The target is the bacterial nicotinamide-nucleotide amidohydrolase PncC, an enzyme of NAD salvage.

Target sequence: MNPEEKLNRLLAERQLTIALAESCTGGLISSRITDVAGSSNHFESGLVTYSNEAKEGFLRVPHDLIKTKGAVSAEVAEKMAQGVREVTGADIGLSVTGIAGPGGGSCEKPVGTVYMGLAVSGKSFVRKHKFSGDRLTIKKLTADEALKFAIDYLEGRVE

The site combines an exposed strand edge with a neighbouring helix and loops. The starting design is a 63-residue minibinder with a strand and two helices.

Starting sequence: QDADPETIRYDFTPAEQALLELMRELVQREHLSTDPELRAAYRAGYDAADAALRASRRRSRRR

Predicted structure:
Amino acid sequence: MNPEEKLNRLLAERQLTIALAESCTGGLISSRITDVAGSSNHFESGLVTYSNEAKEGFLRVPHDLIKTKGAVSAEVAEKMAQGVREVTGADIGLSVTGIAGPGGGSCEKPVGTVYMGLAVSGKSFVRKHKFSGDRLTIKKLTADEALKFAIDYLEGRVE
Amino acid sequence: QDADPETIRYDFTPAEQALLELMRELVQREHLSTDPELRAAYRAGYDAADAALRASRRRSRRR
Repeated sequence: MNPEEKLNRLLAERQLTIALAESCTGGLISSRITDVAGSSNHFESGLVTYSNEAKEGFLRVPHDLIKTKGAVSAEVAEKMAQGVREVTGADIGLSVTGIAGPGGGSCEKPVGTVYMGLAVSGKSFVRKHKFSGDRLTIKKLTADEALKFAIDYLEGRVE
Repeated sequence: QDADPETIRYDFTPAEQALLELMRELVQREHLSTDPELRAAYRAGYDAADAALRASRRRSRRR
């Protein structure tokens, strides 16, 4: 069973909804979720907030948070997940923000650095990854691990 | 099987949970309102709740 089919089954069994806040993945995670027949019962929305202004405007990520921590950070990933949950009304907000390359990396945050946020009622989680590979490989690995993050949460492996 | 070793968990206090639920409600009320003064009031309420939430979490994290 591929990850998107497993996620759909788990959401259906628990009668939960999910929304995505994507950046570096460009909508790839949302696209994979919608590849599964019946995903409309559980998938609320996918927002591709590629620019900092989009994160501020659509997801209400504070400007000063982006300025002080950067868009690729645990704090912004968490706020993106909370924001998409708020604006869509979904039970689960799932976010990714990272550096797919080939440019945009730094010593502190090299190419392949990705933060993922998961927000639910009463708690939130962040995972940090450092992926290797070219831009498309990093995007693909990000989508794989984002789907795994949601599955891990639903199966009790995050708590 | 173990969780990802880089997973960070944030639990919200009951007060922080109440602020988050208030913020969620204020977003929805703003979206449904056509009155500019009410929309501005809902946005101001959201911003105040968010500031309180962030201040509360900074105190918790510094401990």

The binder's strand pairs with the target's around Ser124 and Val126. Its first helix lies by target Glu86 and Val87, and its second reaches target Arg60, Asp64 and Glu78. All structures and outcomes here are computed, and none comes from an assay. Each mutant is compared with the parent sequence, the best design up to that point.

## Mutant 1: E6D+I8S+L20I

In the binder's strand, Glu6 leans on target Lys128 and Ile8 pairs its backbone with target Val126. Leu20, in the first helix, grazes target Glu86. What do these replacements do?

Result: Predicted affinity falls sharply, and no reliable pose emerges. Aspartate and serine suit strands less well than the residues they replace, which may weaken the pairing.

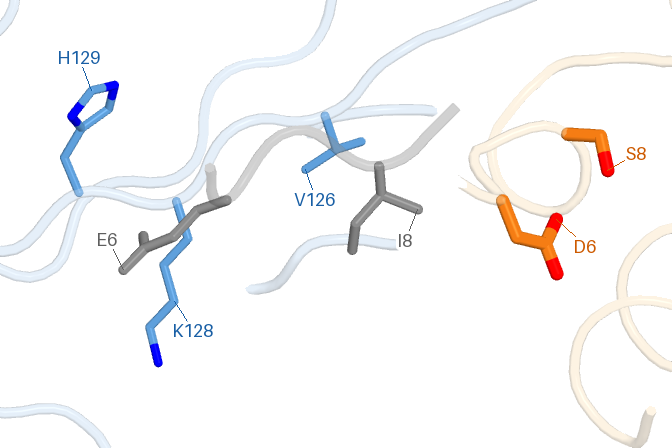
E6D and I8S overlaid on the parent's pose near target Val126, Lys128 and His129, with old side chains gray, new ones orange and target residues blue. Here and below, any dashes link polar atoms that lie close in one sampled model; some don't hold up in repeat predictions, and the text doesn't count them.

## Mutant 2: R43Y

Arg43, in the binder's second helix, rests against target Arg60 despite their like charges. How does a neutral ring compare?

Result: The mutant underperforms in silico. Tyr43 still lies against Arg60, and the contacts do not explain the loss.

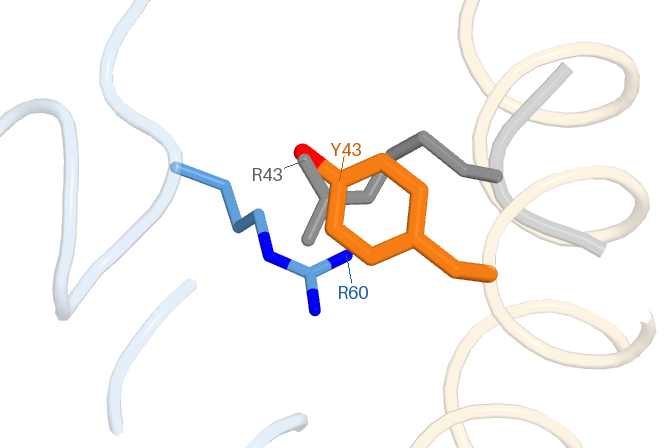
R43Y beside target Arg60.

## Mutant 3: E30R

Glu30, in the binder's first helix, forms a salt bridge with target Arg60. What follows from reversing its charge?

Result: Computed binding drops steeply, leaving no dependable pose. An attraction has probably become a repulsion, with binder Arg43 already adding positive charge nearby.

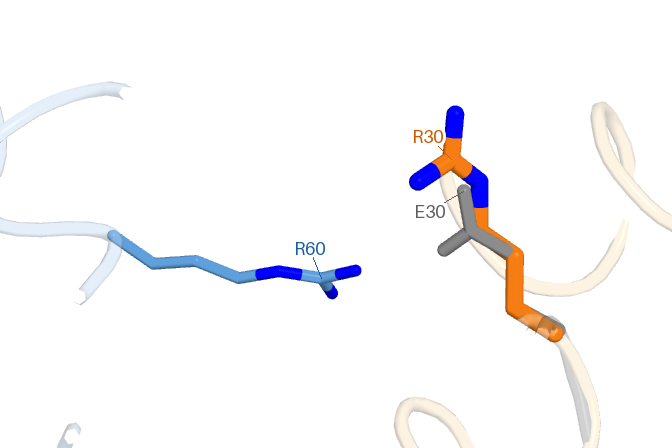
E30R overlaid on the parent's pose beside target Arg60.

## Mutant 4: P5G+F12Y+H31L+D50Q

Binder Pro5 and His31 make no lasting target contact. Phe12, in the loop after the strand, covers target Gly122 to Ser124, while Asp50 forms a salt bridge with target Lys79. How does this set fare?

Result: It is predicted to bind better and becomes the parent sequence. Gly5 pairs its backbone with target Lys128, and the Tyr12 hydroxyl allows hydrogen bonding to target Glu78 and Ser124. Leu31 meets target Val87, Gln50 bonds to the backbone of target Arg60 and touches Pro62, and binder Met23 settles against target Glu86. Longer strand pairing and new polar bonds may both help, but no replacement can be credited alone.

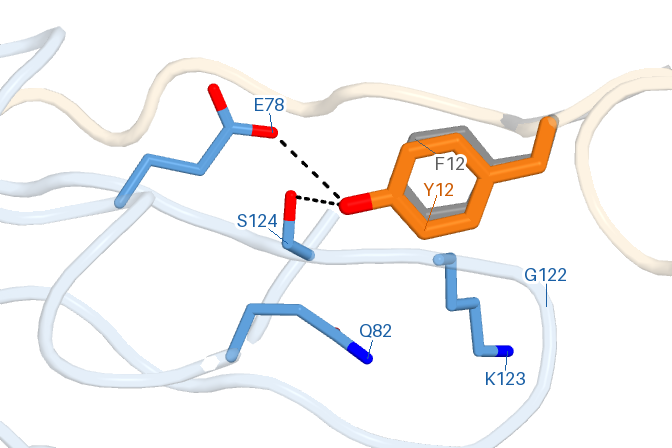
F12Y with target Glu78, Gln82, Gly122, Lys123 and Ser124.

## Mutant 5: A52R

Ala52, in the binder's second helix, has no stable contact with the target. Does a long, charged side chain matter here?

Result: Predicted affinity is about the same, and the parent sequence stays. Arg52 also finds no partner, which probably explains the indifference.

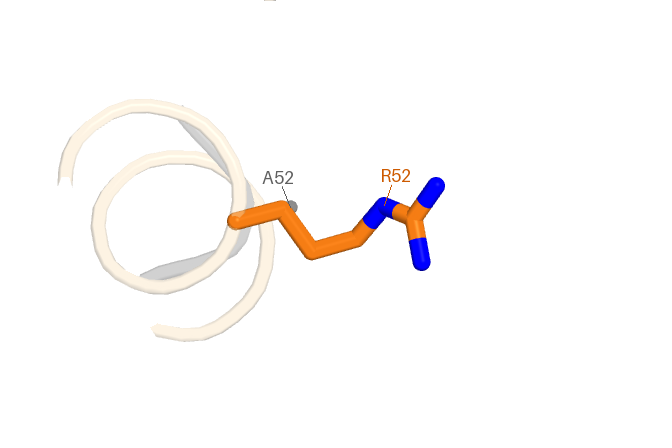
A52R, with no target residue close enough to draw.

## Mutant 6: L31P

Leu31, in the binder's first helix, touches target Val87. What does proline do here?

Result: The mutant is inferior by the score. Pro31 loses the contact, and binder Gln28 loses its hydrogen bond to the Val87 backbone, although binder Val27 now reaches target Arg60. Proline lacks a backbone NH and may distort this part of the helix.

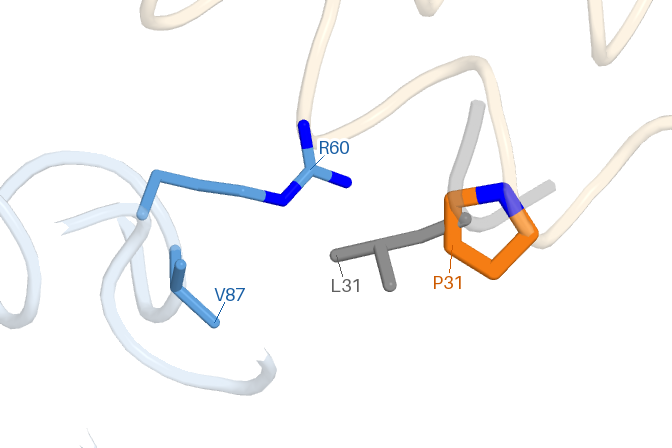
L31P near target Arg60 and Val87.

## Mutant 7: D11E+Y12W+V27A+R43F

Binder Asp11 brushes target Gly122 and Lys123, and Tyr12 bonds to target Glu78 and Ser124. Val27 sits against target Glu86 and Val87, and Arg43 is near target Arg60. What is their combined effect?

Result: The mutant is predicted to bind far worse and has no trustworthy pose. Tryptophan may crowd the loop while alanine leaves a gap, though the causes cannot be separated.

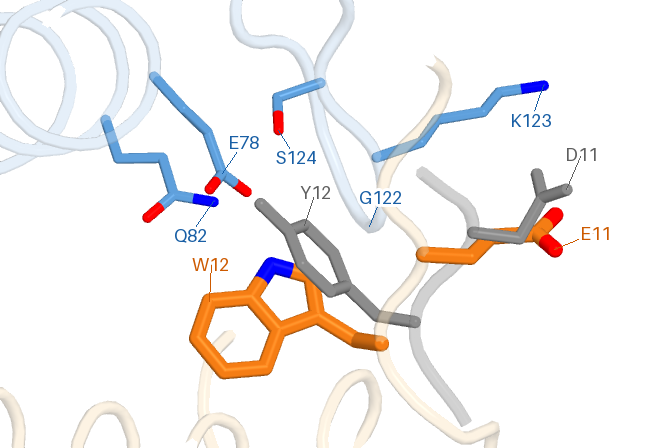
Y12W and D11E with target Glu78, Gln82 and Gly122 to Ser124.

## Mutant 8: Q28A

Gln28, in the binder's first helix, hydrogen-bonds to the backbone of target Glu86 and Val87. How does helix-friendly alanine compare?

Result: Computed binding goes down. Ala28 makes no lasting contact, and binder Leu31 slips off Val87. The glutamine amide probably fastens the binder to the end of the target's helix, which a methyl group cannot do.

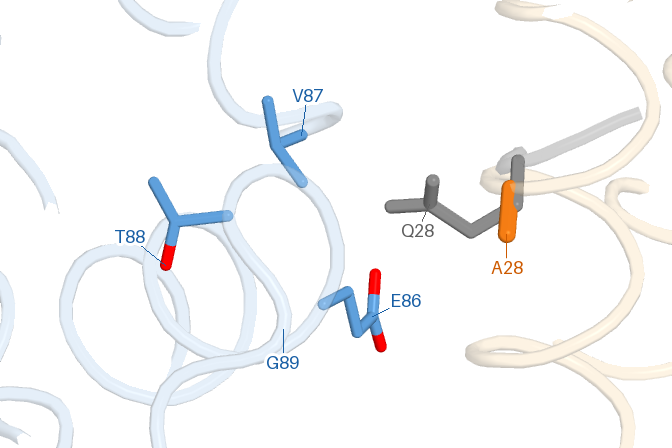
Q28A beside target Glu86, Val87, Thr88 and Gly89.

## Mutant 9: R9Q+Y10H+L20K+R24K

In the binder's strand, Arg9 lies over target Phe125 near Lys123, and Tyr10 contacts target Glu78 and Val126 while pairing with Ser124. In the first helix, Leu20 skims target Gln82 and Glu86, and Arg24 leans on Glu86 near Arg85. Where do these replacements lead?

Result: The mutant underperforms badly in silico, and its placement is uncertain. Smaller side chains at binder positions 9 and 10 may cover the target's strand less well, but the helix changes could also be responsible.

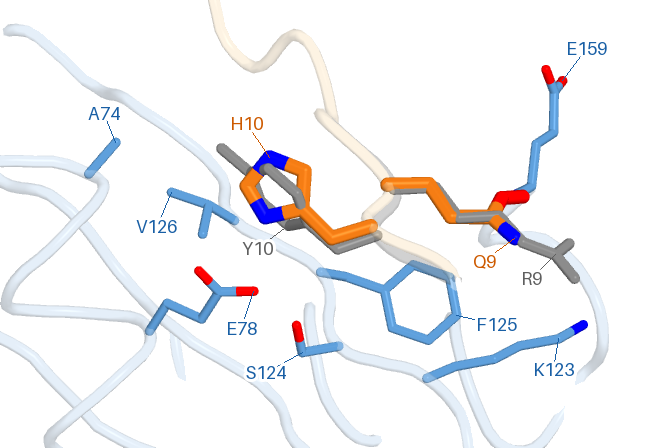
Y10H and R9Q with target Glu78 and Lys123 to Val126.

## Mutant 10: E6A+R43K+Q50S

Binder Glu6 only grazes target Val126 to Lys128, Arg43 is close to target Arg60, and Gln50 bonds to the Arg60 backbone and touches Pro62. What happens with shorter side chains?

Result: Predicted affinity falls a long way. Ala6 and Lys43 make only glancing contacts, Ser50 makes no stable one, and binder Thr7 loses its packing against target Arg127. Serine is probably too short to do glutamine's job, though that may be only part of the loss.

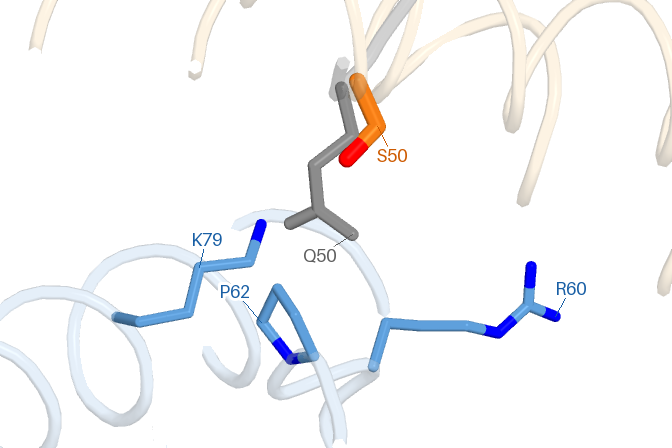
Q50S near target Arg60, Pro62 and Lys79.

## Mutant 11: E6D+Y12F+R43Y

Binder Glu6 skims the target's strand, Tyr12 bonds to target Glu78 and Ser124, and Arg43 neighbours target Arg60. How do these previously seen residues work together?

Result: The mutant is far inferior by the score, with no credible pose. R43Y was unfavourable alone, and here it may be compounded by a poorer strand former and a missing hydroxyl.

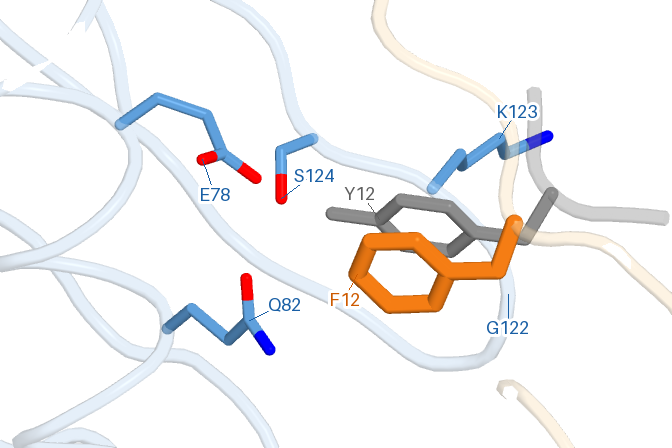
Y12F with target Glu78, Gln82 and Gly122 to Ser124.

## Mutant 12: M23V+R24Y+R43A

Binder Met23 and Arg24 both rest on target Glu86. Arg24 is also near target Arg85, as Arg43 is near target Arg60. What comes of removing these like-charge pairs and shortening the methionine?

Result: Computed binding goes down heavily. Val23 and Ala43 have no lasting contacts, while Tyr24 bonds to the backbone of target Leu59 and lies against Arg60, Gly83, Glu86 and Val87. Binder Glu21 now approaches the like-charged Glu86, and binder Tyr12 loses its bond to target Ser124. The helix seems to have shifted, at a cost the new contacts do not repay.

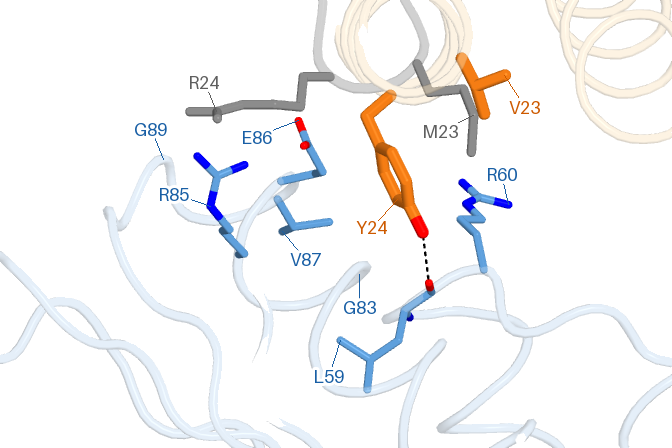
R24Y and M23V with target Leu59, Arg60, Gly83 and Arg85 to Val87.

## Mutant 13: G5E+Y12F+V27R

Binder Gly5 pairs with target Lys128, Tyr12 bonds to target Glu78 and Ser124, and Val27 touches target Glu86 and Val87. What is the effect of adding charges and removing the hydroxyl?

Result: The mutant performs about as well in silico, so the parent sequence is kept. Glu5 trades backbone pairing for salt bridges with target Arg127 and Lys148, though it nears Asp152. Phe12 still covers the target's loop but loses the side-chain hydrogen bonds. Arg27 retains valine's contacts and bonds to the backbone of target Phe58, close to the like-charged Arg60. Gains and losses may cancel.

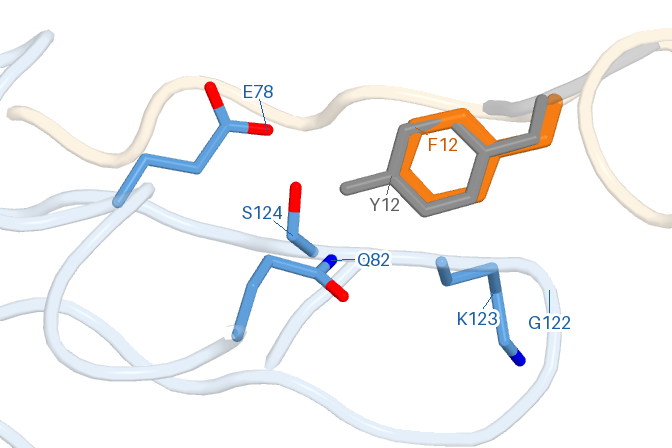
Y12F beside target Glu78, Gln82, Gly122, Lys123 and Ser124.

## Mutant 14: D4E+Y12M+R24D+R43Q

Binder Asp4 touches target His129 and bonds to the Lys130 backbone. Tyr12 covers target Gly122 and Lys123, Arg24 lies on target Glu86 near Arg85, and Arg43 is by target Arg60. How does this combination compare?

Result: It is predicted to bind much worse, and no pose is well supported. Asp24 might attract Arg85 but could equally repel Glu86, and Met12 gives up the aromatic ring. Neither change is tested alone.

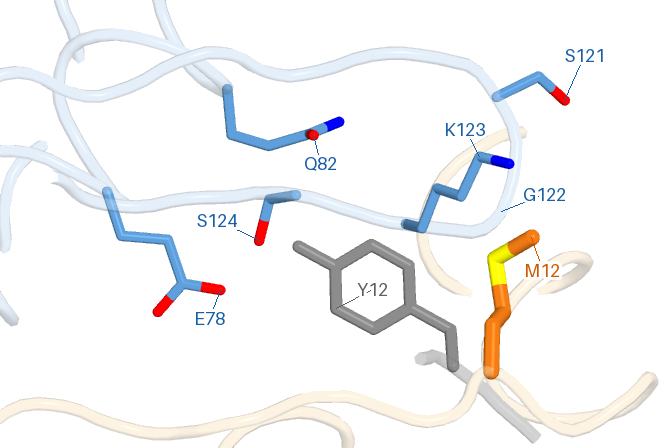
Y12M overlaid on the parent's pose near target Glu78, Gln82 and Ser121 to Ser124.

## Mutant 15: D4L+E6W+Y10R+R24Y

Binder Asp4 bonds to target Lys130, and Glu6 brushes the target's strand. Tyr10 contacts target Glu78 and Val126, and Arg24 leans on target Glu86. What do bulkier or differently charged side chains bring?

Result: Predicted affinity plunges, and the complex cannot be modelled with confidence. Losing the Asp4 hydrogen bond and the Tyr10 ring may loosen the strand, and R24Y has already appeared in a poorly scoring mutant.

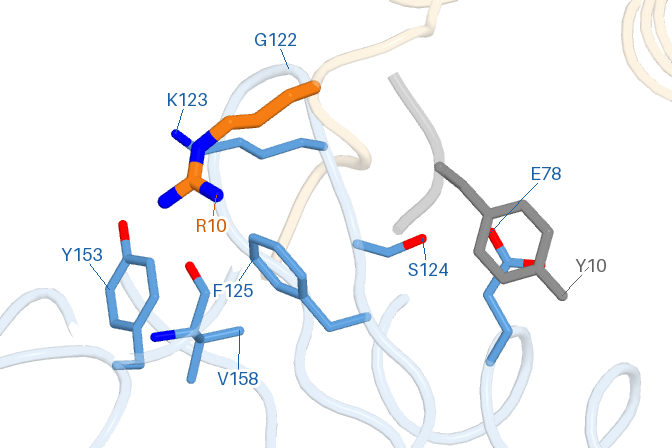
Y10R overlaid on the parent's pose near target Glu78, Gly122 to Phe125, Tyr153 and Val158.

## Mutant 16: I8V+L20I+E21D

Binder Ile8 pairs with target Val126, Leu20 lightly touches target Gln82 and Glu86, and Glu21 has no stable partner. Do such conservative replacements register?

Result: The mutant outperforms the parent sequence in silico and takes its place. Val8 keeps the pairing and, unlike the serine of mutant 1, is a good strand former. Ile20 now sits against Gln82, Asp21 remains free, and binder Leu31 loses touch with target Val87. Closer packing at Gln82 may help. L20I was also in mutant 1, which points to the strand changes as the likelier problem there.

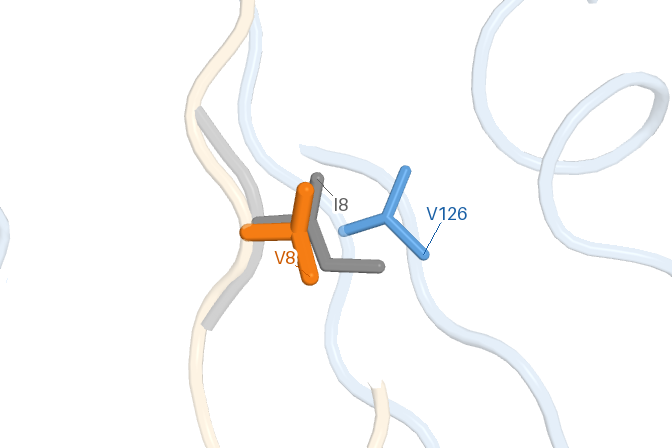
I8V beside target Val126.

## Mutant 17: D2L

Asp2, in the loop before the binder's strand, makes only slight contact with target Lys128. What happens when its charge gives way to a hydrophobic side chain?

Result: Computed binding goes up, and the replacement is kept. Leu2 nestles against target Tyr115 and Lys128, with a backbone hydrogen bond to the latter. Binder Glu6 gains backbone pairing with Lys128, while Asp4 and Thr7 settle against target Lys130 and Phe149, respectively. The tyrosine ring and the lysine's hydrocarbon stem probably offer a nonpolar patch where leucine pins down the strand's end.

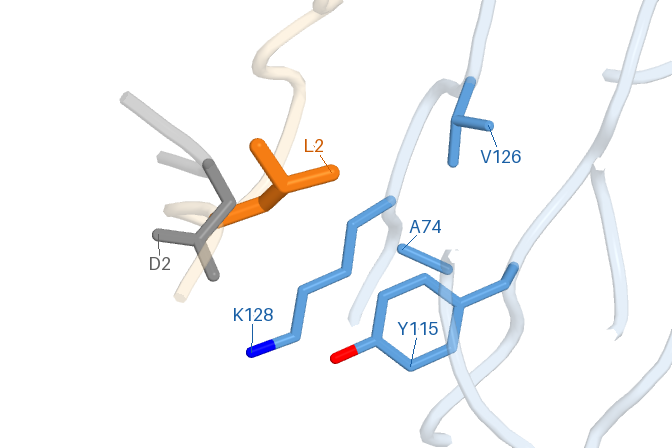
D2L with target Ala74, Tyr115, Val126 and Lys128.

## What the predictions favor

The best design is mutant 17, carrying D2L+P5G+I8V+F12Y+L20I+E21D+H31L+D50Q. It is predicted to bind far better than the starting design, with a confidently modelled interface.

Final sequence: QLADGETVRYDYTPAEQALIDLMRELVQRELLSTDPELRAAYRAGYDAAQAALRASRRRSRRR

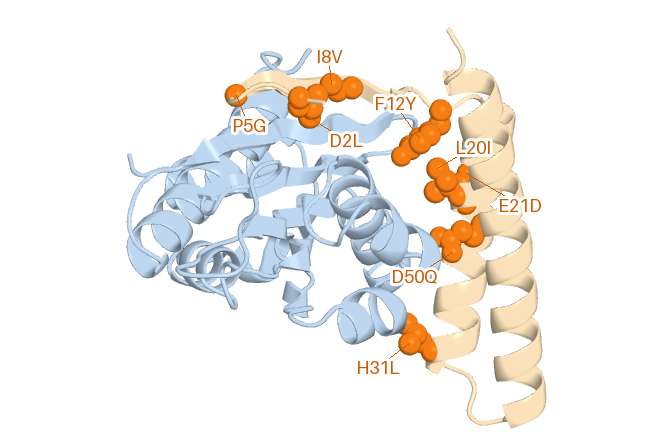
The final complex, with the target pale blue, the binder pale orange and side chains that differ from the start as orange spheres.

The predictions favor a binder strand paired with target Ser124, Val126 and Lys128, with a hydrophobic side chain at binder position 2 against target Tyr115. Mutants with several changes suggest keeping a branched strand former at position 8, tyrosine at 10, and tyrosine or phenylalanine at 12 over the target's Gly122 loop.

On the binder's helices, single replacements support an amide at position 28 for the backbone of target Glu86 and Val87, and an acid at 30 facing target Arg60. The best design also uses Ile20 against target Gln82, Met23 and Val27 against Glu86, and Gln50 for the Arg60 backbone. Binder Tyr46, Arg54 and Arg57 contact target Glu86, Asp64 and Glu78, respectively, but were never varied.

The predictions disfavor a positive charge at binder position 30, proline at 31, and shortening side chains that reach the target's backbone. They also caution against removing an arginine just because a like charge is nearby: every mutant replacing binder Arg24 or Arg43 is predicted to bind worse, although only Arg43 was changed on its own.